# Design review: a nanobody against a bacterial BrnT family toxin

Target, the BrnT family toxin: MEIEWDEIKRFANLRKHGYDLAEAGMVFETPYLIDLDLRRDYGEDRWIVLGYLKGDLIVLVYTDRGEKARIISLRKATLKERRIYEKRITYRL

Starting nanobody, numbered sequentially like the target: QVQLQESGGGLVQAGGSLRLSCAASGNIFDAAGMGWYRQAPGKERELVAGINTFTPPDYADSVKGRFTISRDNAKNTVYLQMNSLKPEDTAVYYCAVIRYLRSRLGRKIAYWGQGTQVTVSS

Co-folded model of the target and the binder:
Amino acid sequence: MEIEWDEIKRFANLRKHGYDLAEAGMVFETPYLIDLDLRRDYGEDRWIVLGYLKGDLIVLVYTDRGEKARIISLRKATLKERRIYEKRITYRL
Amino acid sequence: QVQLQESGGGLVQAGGSLRLSCAASGNIFDAAGMGWYRQAPGKERELVAGINTFTPPDYADSVKGRFTISRDNAKNTVYLQMNSLKPEDTAVYYCAVIRYLRSRLGRKIAYWGQGTQVTVSS
Repeated sequence: MEIEWDEIKRFANLRKHGYDLAEAGMVFETPYLIDLDLRRDYGEDRWIVLGYLKGDLIVLVYTDRGEKARIISLRKATLKERRIYEKRITYRL
Repeated sequence: QVQLQESGGGLVQAGGSLRLSCAASGNIFDAAGMGWYRQAPGKERELVAGINTFTPPDYADSVKGRFTISRDNAKNTVYLQMNSLKPEDTAVYYCAVIRYLRSRLGRKIAYWGQGTQVTVSS
């Protein structure tokens, strides 16, 4: 999987959330849930992923840049999001 | 391939209610989005309501408080409950299901129903 990011956003995300955008590829190596942001305001499709990074359940936001995924943010999942993950992950086929 | 069949459209007086259903043929458990769009004559197709796997449902401002989207994963079906209908809700309503390609992260495939007419009379 090919990813890219903005270095300024990478350091901002580390400071704000404690997660390194450069490590986002690991989220796709274990079971995850994925949604498309259906709002029309973005100009590009934004994808929202609920999955694991290094033992933490996290929310990853990225956009599609053709051959690469551009990583926008990584943050810890809320308790509500964890409950949804646990409920829905068993329906993955 | 996914095929979508809408039902529940029709003619209704202003203030009335309709419930749209969208049944999918094929497995849509891994869909990245499902929803209802509408298109009035001479206008662009617009999102009415979207429902996803884990993110909250989203609604167009014009329908908030009046419409409710829901899904039944066991039946591969998405519903749109439309209350307090207004003449400006008159449109063809389309069900959409969006899947992604796992091999190409974020590449999407959208499946559309053929549409169901909703007409709200004064």

Every structure and binding effect described here was computed, not measured.

## The CDR3 loop and the target strand around D35

The first mutant combined N to F at position 27 with L to H at position 105: probably a far worse binder than the starting design, which served as the reference. Binder N27 had no steady contact, while L105 lay against target M1 and F28. Polar histidine may have suited that hydrophobic patch poorly, but no reliable pose emerged.

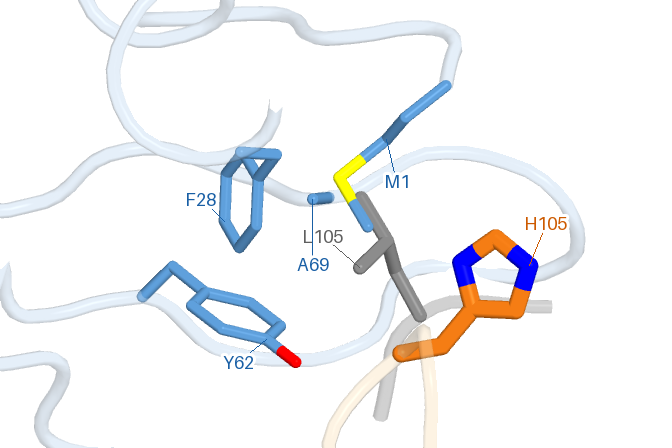
L to H at position 105, with the old side chain gray, the new one orange, and target M1, F28, Y62 and A69 blue. Throughout, dashed lines are the polar contacts of just the one model drawn; a bond that most other predictions lack is treated as absent in the text.

The mutant with F to K at position 54 and K to I at position 108 probably bound far worse, and could not be placed confidently. Binder F54 had nestled among target L33, I34, I48, V49, L50 and I84, an unlikely home for a charge. Isoleucine also could not replace the salt bridge from binder K108 to target D45.

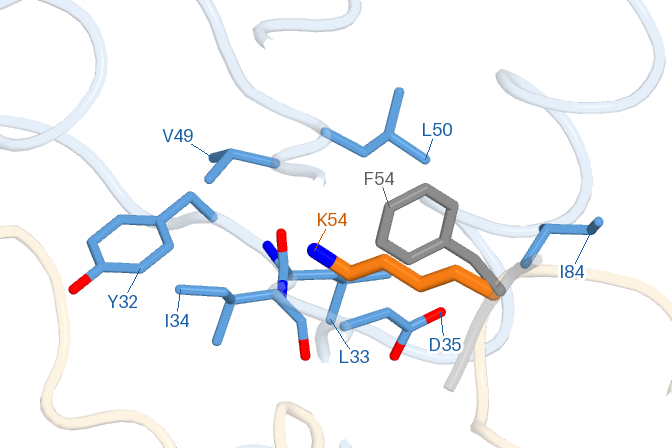
F to K at position 54, laid onto the reference pose near target L33, I34, V49, L50 and I84.

If tested, I to V at position 51 with R to K at position 102 should fall far behind the reference. Binder I51 had only grazed target L38, and R102 had hydrogen-bonded to target Y32. These modest contacts did not explain why such conservative edits left no dependable pose.

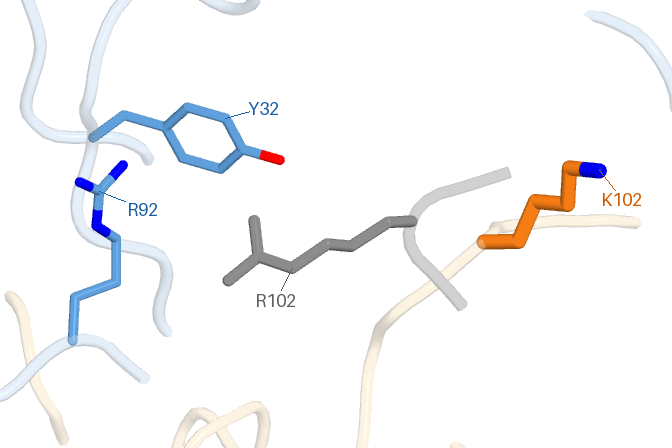
R to K at position 102, laid onto the reference pose near target Y32 and R92.

Swapping T to L at position 53 and T to N at position 55 was predicted to weaken binding greatly. Both CDR2 threonines had hydrogen-bonded to target D35 through backbone and side chain. Removing both hydroxyls may have left that carboxylate poorly satisfied, though the mutant's placement was uncertain.

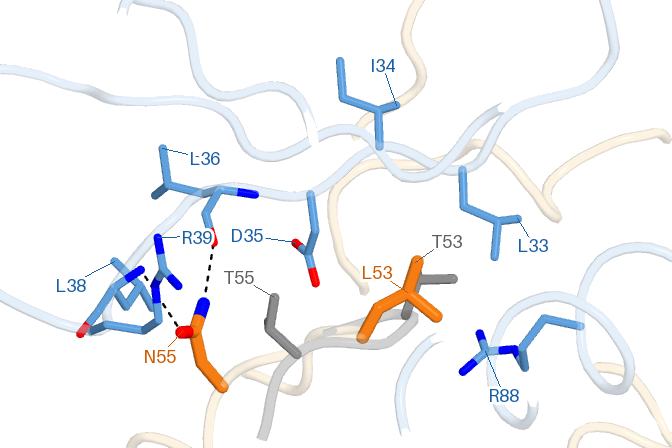
T to L at position 53 and T to N at position 55, near target L33, D35 and R88.

With I to W at position 98 and R to W at position 102, expected binding fell sharply. Binder I98 had rested on target L36, and R102 had bonded to target Y32. The bulky indoles may have crowded CDR3, but there was no trustworthy pose to check.

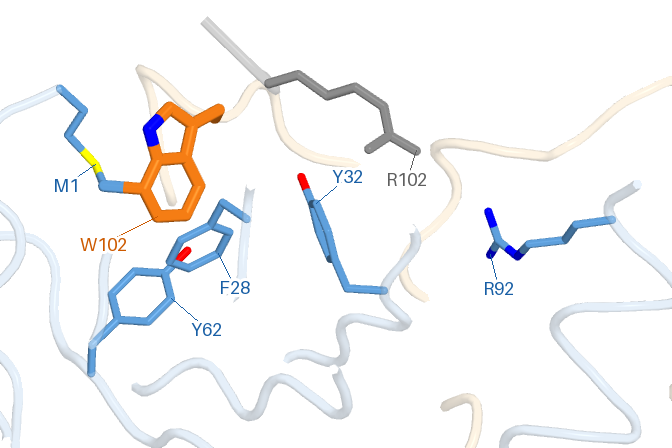
R to W at position 102, near target F28, Y32 and Y62.

Next came T to V at position 53 with Y to V at position 100: probably a worse binder. Binder V53 kept its backbone bonds to target D35 and R88, but lost the side-chain bond to D35 and the packing on L33. Binder V100 still reached target I34 and W47, presumably covering less of them than the ring had. Elsewhere, binder A32 and T55 stopped packing against target D35 and I48, respectively.

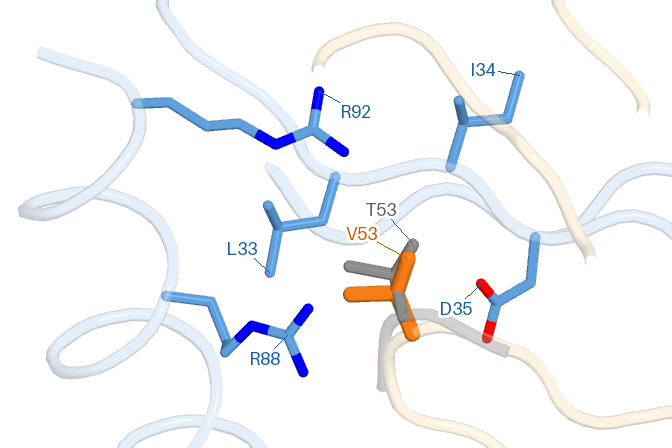
T to V at position 53, near target L33, D35 and R88.

The mutant carrying F to W at position 29 and T to F at position 53 probably bound far worse. Binder F29 had leaned on target Y91 and R92, and T53 had sat beside target L33 and D35. Either larger residue might have been hard to fit, and no clear pose resulted.

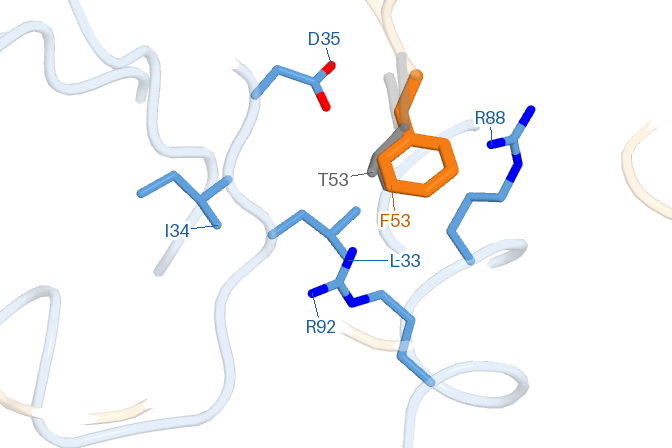
T to F at position 53, near target L33, D35 and R88.

In a test, T to Y at position 55 with R to D at position 107 should trail the reference badly. Binder T55 had fitted against target D35 and I48, while R107 merely brushed target W47. The binding mode was unresolved, but tyrosine was plausibly too large to reproduce threonine's bonds to target D35.

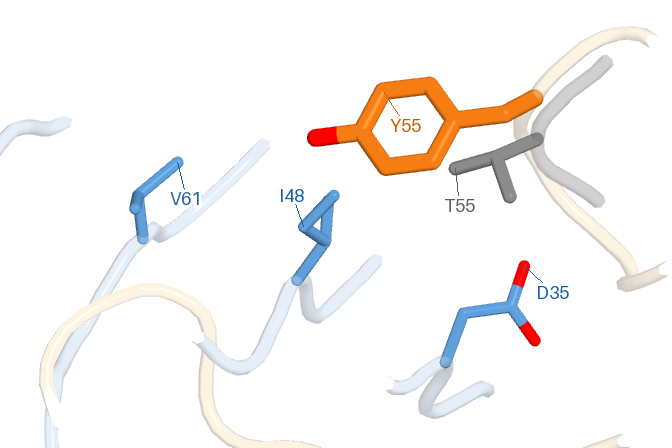
T to Y at position 55, laid onto the reference pose near target D35, I48 and V61.

## The rim at target R39 and R88, and the hydrophobic patches

Swapping D to G at position 58 and G to E at position 106 left predicted binding about level, so the starting design remained the reference. Binder G58 gave up most contact with target R39, and E106 lost glycine's backbone bond to target Y62. Other CDR2 contacts loosened too, perhaps offset by a new salt bridge from binder R107 to target D64 and a backbone bond from binder F29 to target R88.

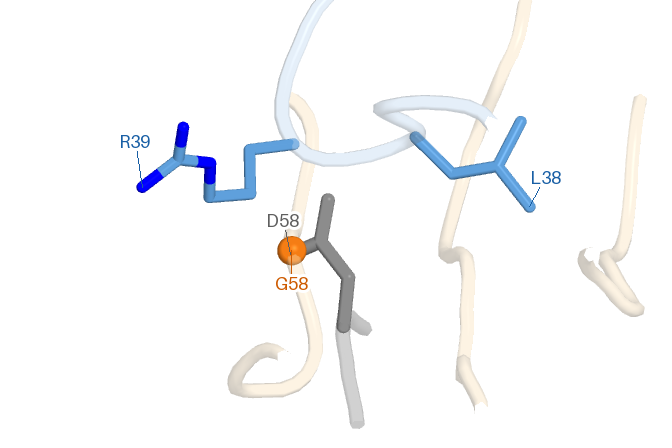
D to G at position 58, near target L38 and R39.

With F to W at position 29 and F to Y at position 54, binding was expected to drop steeply, and no convincing pose formed. Tyrosine's hydroxyl may have been unwelcome among target L33, V49 and L50. However, binder W29 had already appeared in another poor mutant, so the blame could not be assigned.

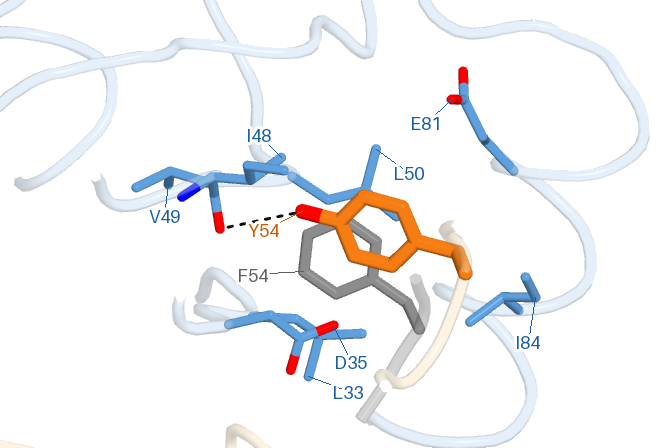
F to Y at position 54, near target L33, L50, E81 and I84.

Then came F to D at position 29 with M to V at position 34: probably a better binder, and both edits entered the reference. Binder D29 traded packing against target Y91 and R92 for a salt bridge and backbone bond to target R88, against which binder T53 now packed too. Binder V34, like methionine, only skimmed target L38, and binder L105 left target M1 and F28. Charge pairing may have helped, but neither edit was tried alone.

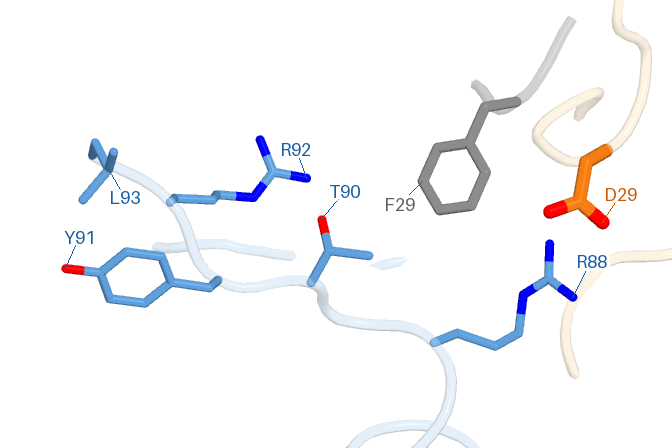
F to D at position 29, near target R88, Y91 and R92.

The mutant with Y to L at position 100 and K to Y at position 108 probably bound far worse than this new reference. Binder L100 still met target I34 and W47, but lacked the hydrogen bond tyrosine had made to target Y62. Binder Y108 reached target L36 but replaced the salt bridge to target D45 with a hydrogen bond. Binder D29 also lost its salt bridge, and A32 its backbone pairing with target L36.

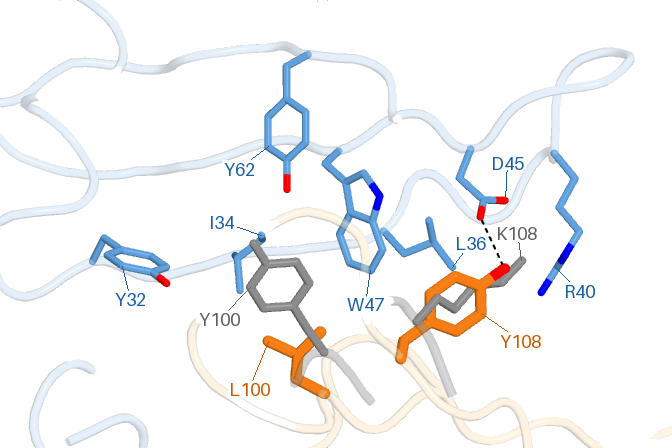
Y to L at position 100 and K to Y at position 108, near target I34, D45, W47 and Y62.

If tested, D to N at position 30 with F to L at position 54 should finish far behind the reference. Binder D30 had hardly contacted target R88, which made position 54 the likelier cause. Leucine may have underfilled the ring's hydrophobic site, though the pose was too uncertain to tell.

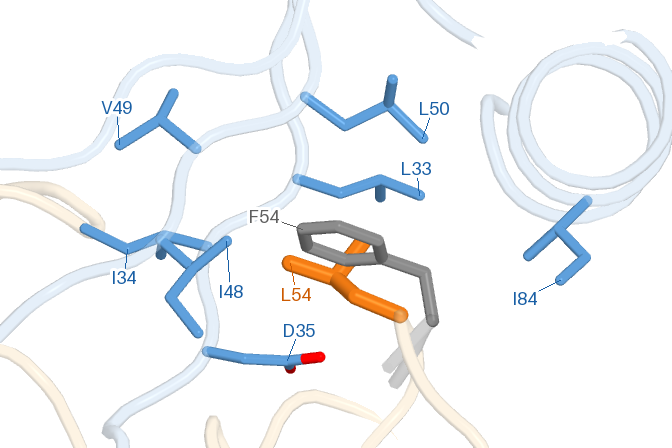
F to L at position 54, laid onto the reference pose near target L33, I48, L50 and I84.

## Target L36 and L38, and the surface around W47

Swapping N to Y at position 52 and K to Y at position 108 was predicted to give a much weaker binder, with no settled pose. Binder N52 had lain against target D35 and bonded to the backbone of target L36. Losing lysine's charge beside target D45 may have mattered, but this mutant could not separate the edits.

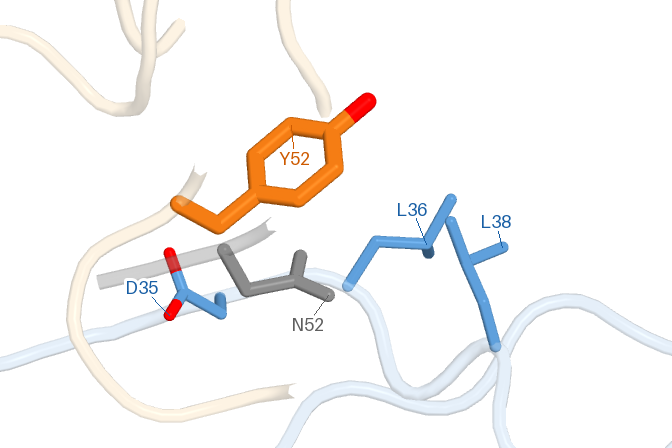
N to Y at position 52, near target D35, L36 and L38.

With G to N at position 33 and N to D at position 52, expected binding decreased greatly, and no credible complex emerged. Binder G33 had just reached target L38, where a side chain might not fit. Binder D52 would lack asparagine's donor for the target L36 backbone and bring negative charge beside target D35.

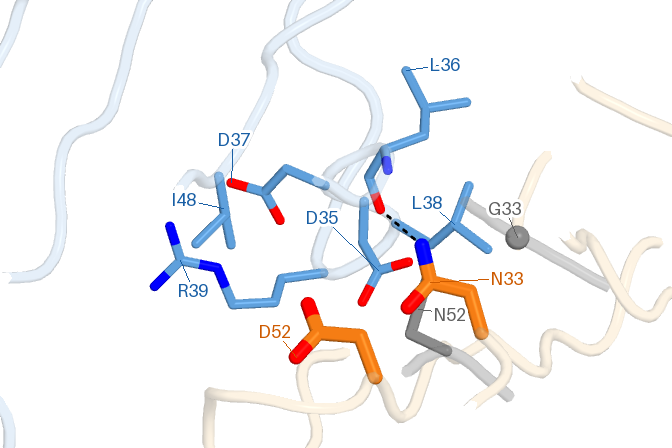
G to N at position 33 and N to D at position 52, near target D35, L36 and L38.

Next was D to E at position 30 with K to Y at position 108: probably a far worse binder. Binder E30 made no lasting contact, and Y108 hydrogen-bonded to target R40 and D45 in place of the salt bridge. The pose shifted, and binder D29 lost its bonds to target R88. Every Y108 mutant had fared badly, suggesting that the site preferred lysine.

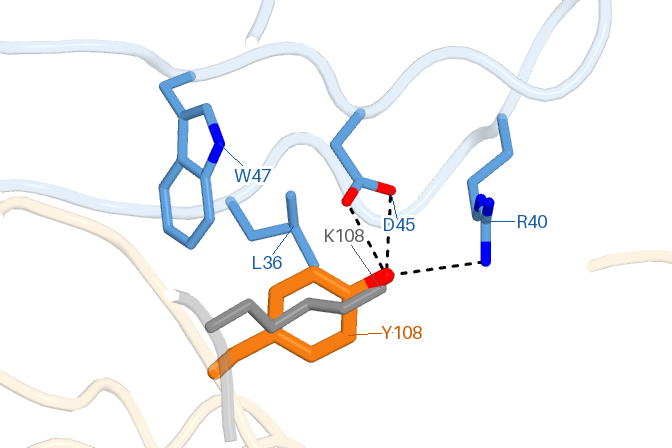
K to Y at position 108, near target L36, R40, D45 and W47.

The mutant with T to I at position 53 and R to K at position 107 probably bound about as well as the reference, and was not kept. Binder I53 lost the side-chain bond to target D35 but kept the backbone bond and packed against target L33 and R88, which may have compensated. Binder K107 lost the salt bridge to target D64 that arginine made in this reference.

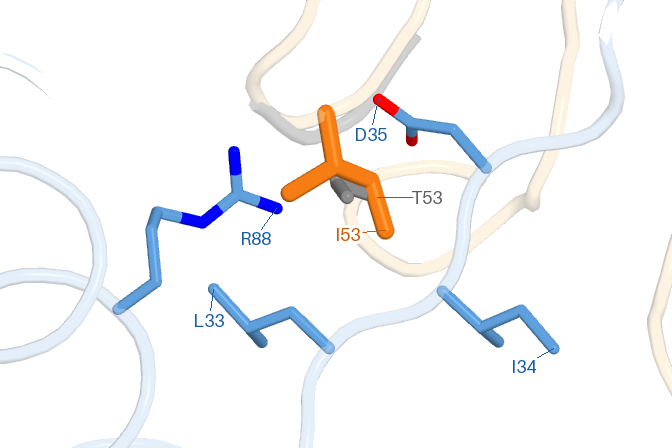
T to I at position 53, near target L33, D35 and R88.

In a test, D to E at position 29 with Y to M at position 100 should come out behind the reference. Binder E29 kept the backbone bond to target R88 but not the salt bridge. Binder M100 retained packing against target I34 and W47 without the bond to Y62. These polar losses may have outweighed the return of binder L105 to target M1 and F28.

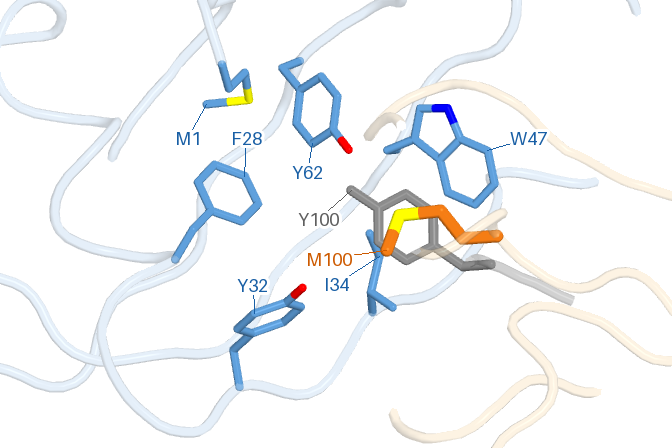
Y to M at position 100, near target I34, W47 and Y62.

Swapping N to Y at position 52 and L to S at position 101 was predicted to strengthen binding, and this mutant became the reference. Binder Y52 stayed against target D35, added packing on target L38, and bonded to the backbone of L38 instead of L36. Binder position 101 had no steady contact before or after, and D29 lost its salt bridge. The ring's added packing was a plausible cause, though not isolated, and the result suggested that Y108 had hurt the earlier Y52 mutant.

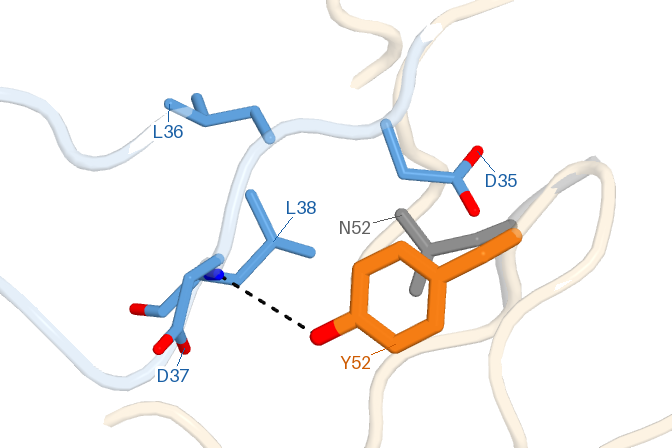
N to Y at position 52, near target D35, L36, D37 and L38.

## The whole interface

The best design carried F to D at position 29, M to V at position 34, N to Y at position 52 and L to S at position 101. Its interface was modelled with confidence, and it was predicted to bind far better than the start.

Final sequence: QVQLQESGGGLVQAGGSLRLSCAASGNIDDAAGVGWYRQAPGKERELVAGIYTFTPPDYADSVKGRFTISRDNAKNTVYLQMNSLKPEDTAVYYCAVIRYSRSRLGRKIAYWGQGTQVTVSS

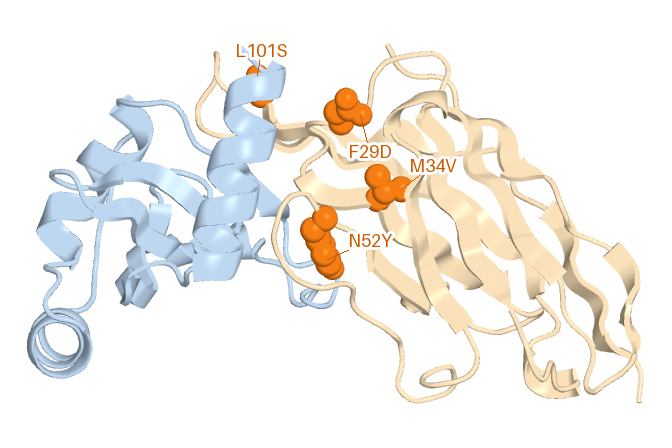
The final complex, with the target pale blue, the binder pale orange, and side chains that differ from the start as orange spheres.

The predictions favored a binder anchored on the target strand from L33 to L36. Binder F54 filled the neighboring hydrophobic site, positions 53 to 55 surrounded target D35 with hydrogen bonds, and binder A32 paired with the target L36 backbone. Threonine suited binder positions 53 and 55, although 53 appeared to tolerate isoleucine. In CDR3, the predictions favored Y100, with a ring for target I34 and W47 and a hydroxyl for target Y62, and a positive K108 opposite target D45. The gains came with binder Y52 against target L38 and binder D29 beside target R88, though only the backbone bond of D29 persisted.

The predictions argued against replacing binder F54, even with leucine or tyrosine, and against removing the ring at 100 or the charge at 108. Aspartate at 52, larger residues at 55, and tryptophan at 29, 98 or 102 also appeared only in poor mutants. Because all edits came in pairs, each of these preferences remained an inference.